Interviewer: What is the target?

Designer: It is TsaE from Cyanophyceae, a protein involved in making the tRNA modification threonylcarbamoyladenosine.

Interviewer: The target sequence is MPETITIEVYADNLHATQAIATQLAQLVQAGTIILLEGNLGSGKTTFMQAFGYALGINTTIASPTFTLIDEYIEGRLPLYHIDLYRLEPSQVPSLHLEEYWRGEDFPLGVVAIEWASKLPSIPAEHLKINLSAPMQSSCNKNEDLYLSQTDITLDEDFIDNLPSDRLIQLIAQGATYVELLKQFQLA

The starting design, a 69-residue minibinder, is MLIIIRYQKGDVKYTIYIRRGSDRRDDDFDLTVFAVDDDGKKVKRTIHPDRFSVSDLLDLALKLRKRRR

Where does it sit?

Designer: Its first strand pairs with the target's N-terminal strand, T4 to Y10. Its sheet also meets target F158, while its helix and the preceding loop lie against the target's C-terminal end, around K182 to L186. All structures and outcomes here are model predictions, not experimental results.

Interviewer: If we make S55A in the binder, do we lose affinity?

Designer: No, predicted affinity is kept, and the parent sequence, our best so far, stays. Alanine at this helix position retains serine's backbone hydrogen bond and packing with target K182, so the hydroxyl seems dispensable.

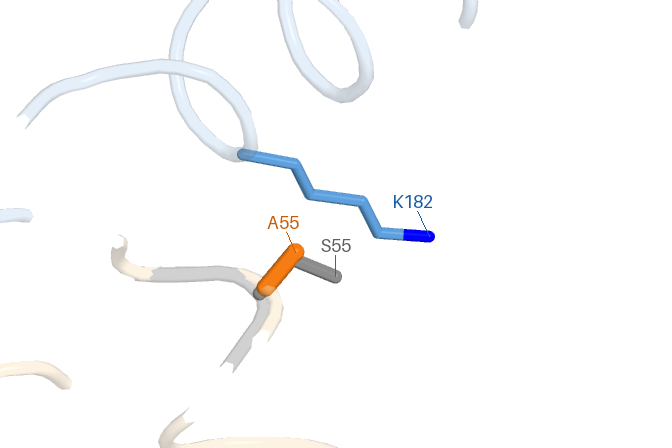
S55A beside target K182, with the old side chain gray, the new one orange and the target blue. Throughout, dashed lines are the polar contacts of just the one model drawn; the text follows the consensus of the predictions, so the two can differ.

Interviewer: Is the binder improved by R19H?

Designer: It appears not; predicted binding hardly changes, and the parent stays. On the second strand, histidine loses arginine's hydrogen bond to the backbone of target D157 but still rests on target F158. That bond apparently adds little.

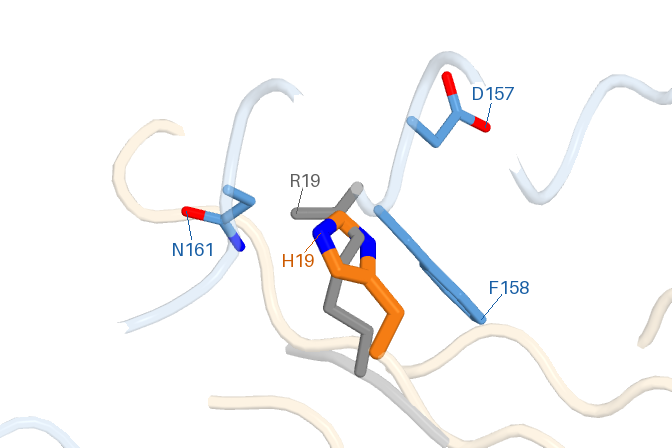
R19H with target D157, F158 and N161.

Interviewer: Which direction does binding move with I18V?

Designer: Upward, in the prediction, so this mutant becomes the parent sequence. The second-strand isoleucine only grazes target F158 and L186, and valine grazes just F158. Elsewhere, binder L31 and F52 gain contacts with target A187, and binder I5 replaces V54 against target I7. The smaller side chain may let the surfaces settle differently.

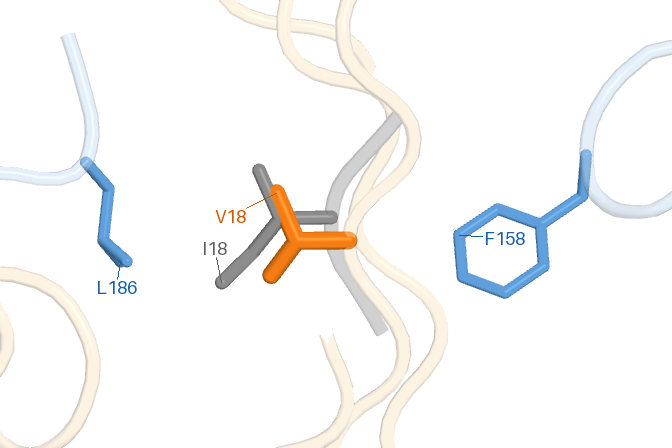
I18V with target F158 and L186.

Interviewer: Does F34L+S53T+V54A outperform the parent sequence?

Designer: No, it is predicted to underperform and is dropped. On the third strand, L34 keeps target F158 but loses L154. In the loop, T53 gains packing on target Q183, while in the helix A54 gives up packing on target F184 and L186. Lost hydrophobic contact is a plausible cause, but no single swap can be blamed.

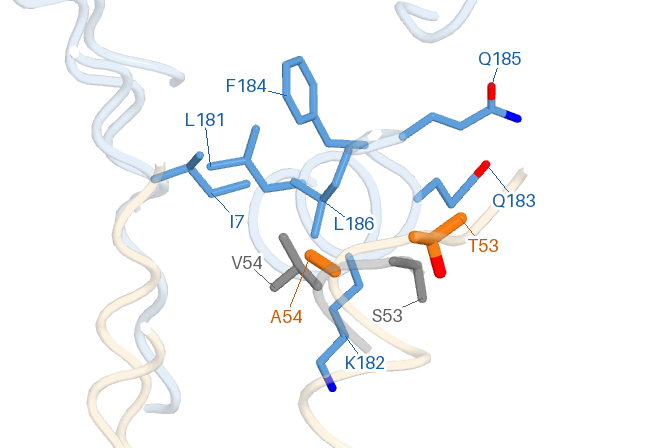
V54A and S53T with target I7 and L181 through L186.

Interviewer: How would you categorise K42E?

Designer: As affinity-reducing in the model, so we keep lysine. Neither residue holds a steady target contact from this fourth-strand position. Some packing elsewhere goes, including binder T32 on target F158, but the contacts offer no direct explanation.

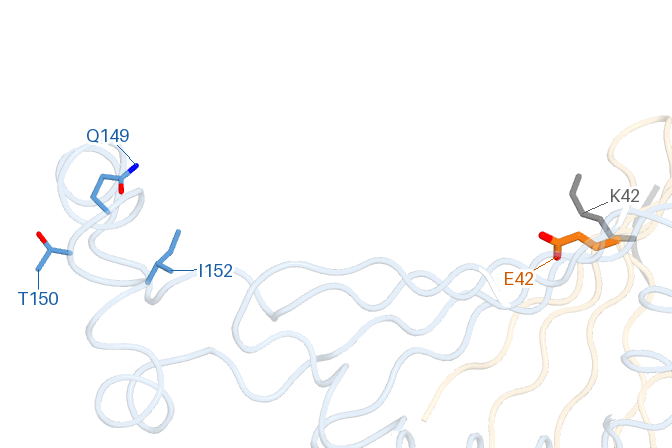
K42E with target Q149, T150 and I152.

Interviewer: If we make R6H+F52P+S55R, do we lose affinity?

Designer: No, computed affinity is about the same, and the parent stands. On the first strand, H6 trades a salt bridge with target E8 for a hydrogen bond and adds packing on target T6. In the loop, P52 loses backbone bonds to target Q185 and A187. R55 forms a salt bridge with target E179 but brings positive charge near target K182. Gains and losses may cancel.

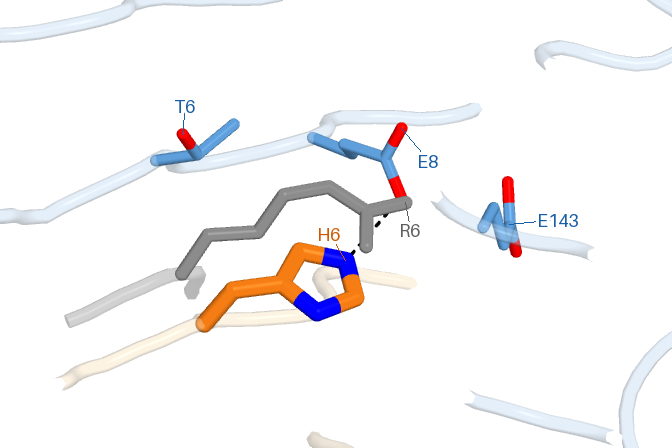
R6H with target T6, E8 and E143.

Interviewer: Is the binder improved by L57W?

Designer: It appears not; predicted binding worsens, so the swap is discarded. Tryptophan in the helix packs on target L186 as leucine does, but binder L31 and F52 lose their contacts with target A187. The bulky ring may displace the target's tail.

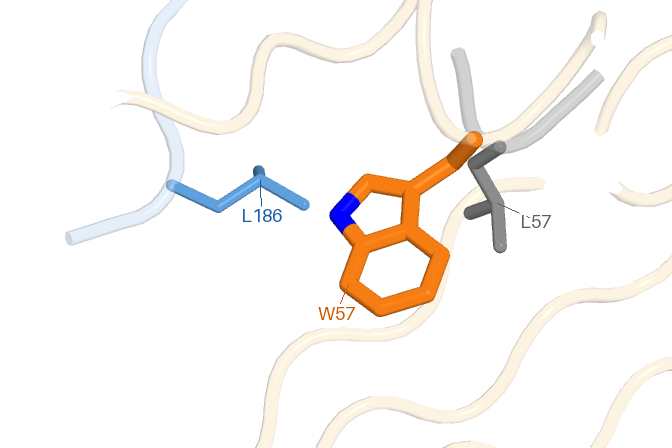
L57W with target L186.

Interviewer: Which direction does binding move with I4V+R6H+K9V?

Designer: Upward, by prediction, and all three first-strand swaps enter the parent sequence. V4 keeps the backbone bond to target E8 and packing on target Y10. H6 again hydrogen-bonds to target E8 and packs on T6, while V9 only brushes target E3, where lysine packed. Binder K44 gains a salt bridge with target D155, and binder V54 reaches target L181. Valine suits strands, which may help, but the credit belongs to the set.

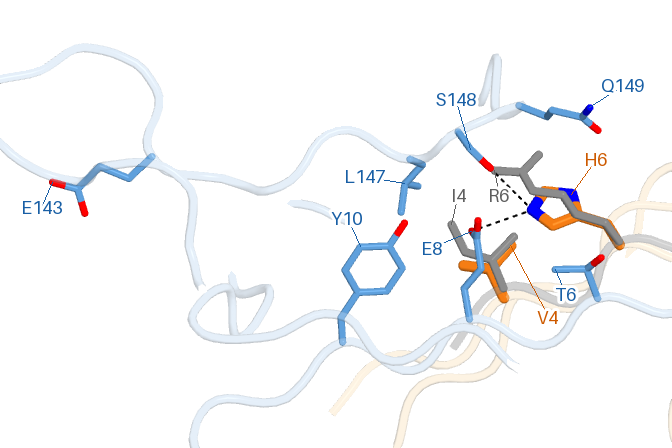
R6H and I4V with target residues including T6, E8 and Y10.

Interviewer: Does I3G+K42L+D50N outperform the parent sequence?

Designer: No, it underperforms in the model and is set aside. G3 loses isoleucine's packing on target V9, and its first-strand neighbours L2 and V4 lose theirs on target Y10. L42 picks up target L147, while N50, in a loop, loses a faint touch on target A187. Flexible glycine may loosen the strand, though its effect is not isolated.

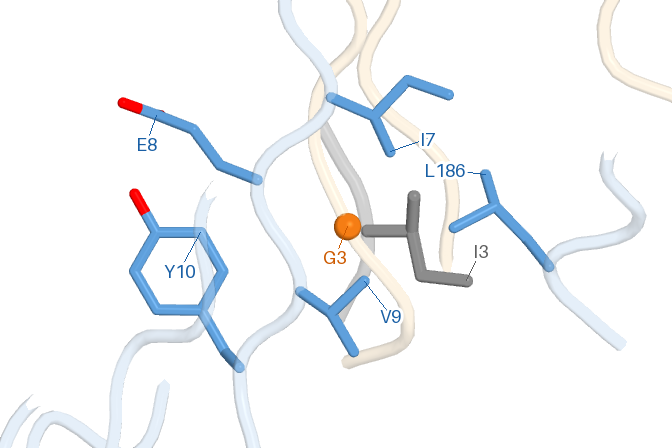
I3G with target I7, E8, V9, Y10 and L186.

Interviewer: How would you categorise V54G?

Designer: As strongly affinity-reducing, by prediction, so valine stays. It packs among target L181, K182, F184 and L186 and makes a backbone bond to F184. Glycine loses that bond and nearly all the contact, probably leaving a hydrophobic hollow empty and the helix less stable.

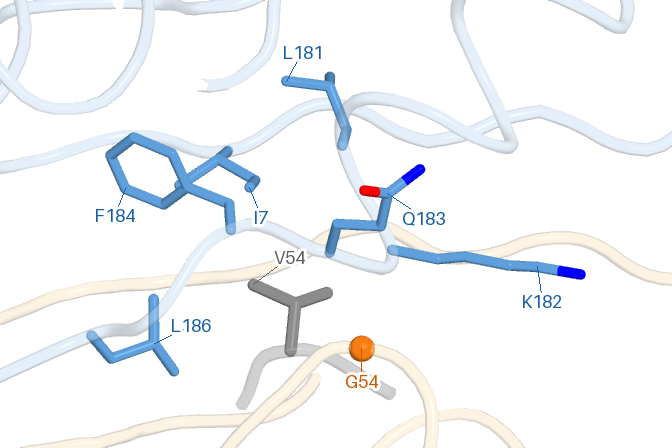
V54G with target I7, L181, K182, F184 and L186.

Interviewer: If we make L2Q, do we lose affinity?

Designer: Yes, predicted affinity falls, and we keep leucine. Glutamine preserves the first strand's backbone bond to target Y10 but loses packing on target Y10 and L162. A polar amide seems a poor match for that greasy patch.

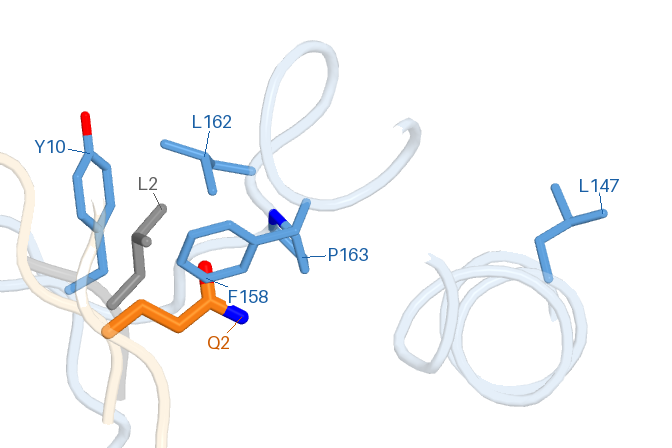
L2Q with target residues including Y10, F158 and L162.

Interviewer: Is the binder improved by L58A?

Designer: It appears not; modelled binding worsens sharply, and the parent is unchanged. This helix leucine lies against target K182, whose long stem offers a nonpolar surface, and alanine has no lasting contact. Binder I5 and Y7 also lose packing on target I7 and E3, so leucine may help position the strand too.

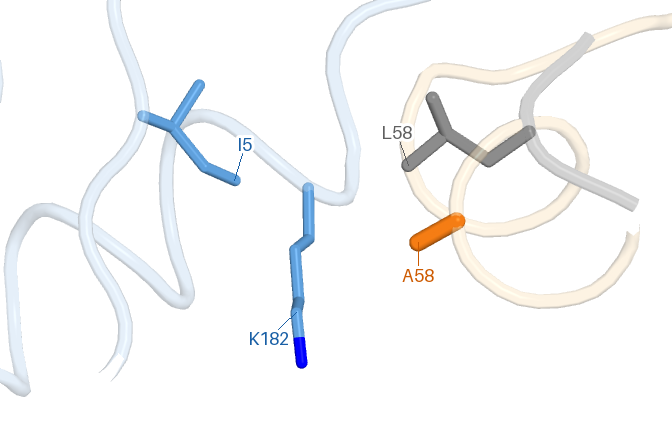
L58A with target I5 and K182.

Interviewer: Which direction does binding move with V54L?

Designer: Downward, in the prediction, so valine stays again. Leucine reaches target I5 and I7 but stops packing on target F184 and L186, and binder K44 loses its salt bridge with target D155. Together with glycine, this suggests a hollow that needs filling by a compact shape.

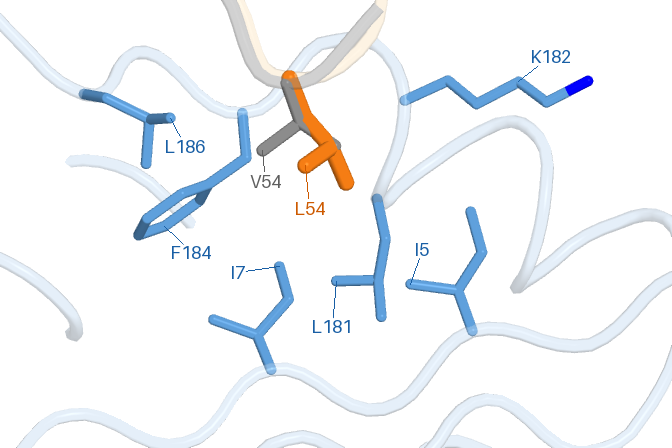
V54L with target I5, I7, L181, K182, F184 and L186.

Interviewer: Does Y17A outperform the parent sequence?

Designer: No, it is expected to bind less well and is not kept. From the second strand, tyrosine hydrogen-bonds to target T150 and packs on both T150 and F158. Alanine retains only F158, suggesting that the ring and hydroxyl usefully span the two.

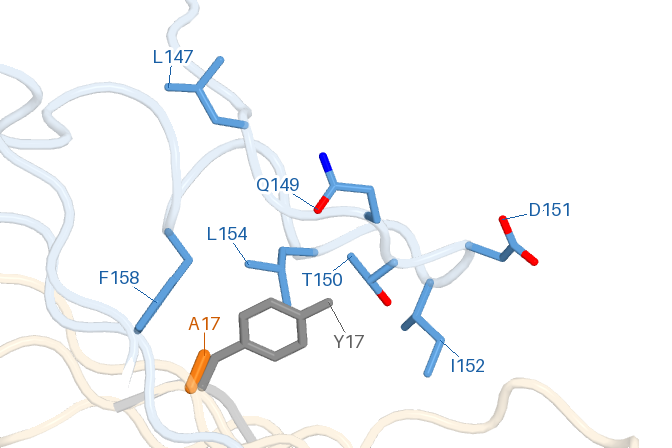
Y17A with target residues including T150, I152 and F158.

Interviewer: How would you categorise L57A?

Designer: As affinity-enhancing in the model, and it joins the parent sequence. Alanine only skims target L186, where leucine packed, but binder F52 now packs there. Since tryptophan does worse, a small side chain may leave the target's tail more room to settle.

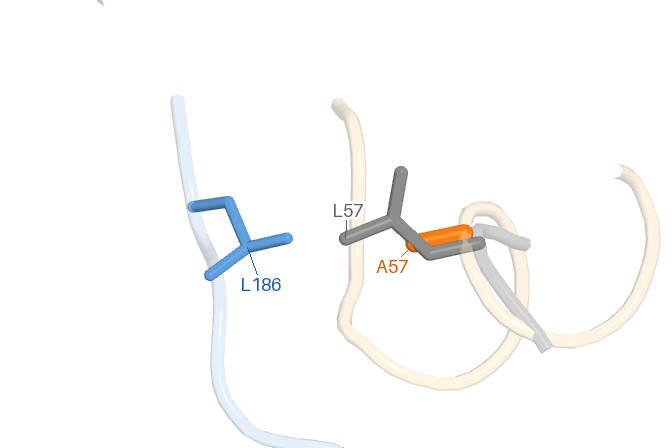
L57A with target L186.

Interviewer: Which design is best overall?

Designer: The one carrying I4V+R6H+K9V+I18V+L57A, predicted to bind far better than the start, with a confidently modelled interface.

Its sequence is MLIVIHYQVGDVKYTIYVRRGSDRRDDDFDLTVFAVDDDGKKVKRTIHPDRFSVSDALDLALKLRKRRR

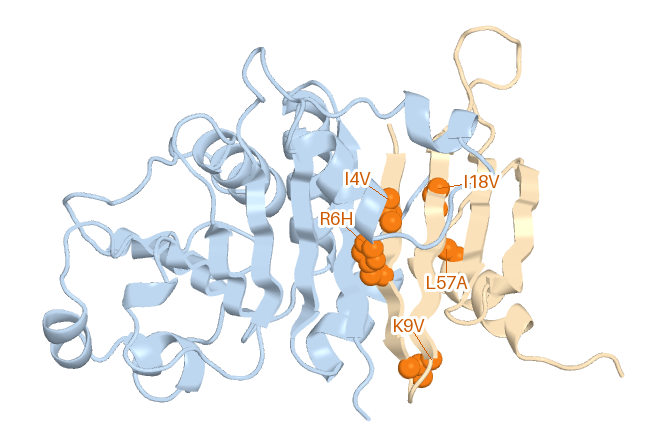
The final complex, with the target pale blue, the binder pale orange and the side chains that differ from the start as orange spheres.

Interviewer: What does this target want from a binder?

Designer: The predictions favor a strand paired through binder positions 2, 4, 6 and 8 with target Y10, E8, T6 and T4. They favor leucine at 2 against target Y10 and L162, and tyrosine at 17 spanning target T150 and F158. In the helix, they favor compact valine at 54 among target L181, F184 and L186, and leucine at 58 along target K182.

Smaller side chains are preferred at 18 and 57, while 19 and 55 tolerate the single swaps tried. Valines at 4 and 9 with histidine at 6 are supported as a group. The predictions argue against glutamine at 2, glutamate at 42, glycine or leucine at 54, tryptophan at 57, alanine at 17 or 58 and, less certainly, glycine at 3.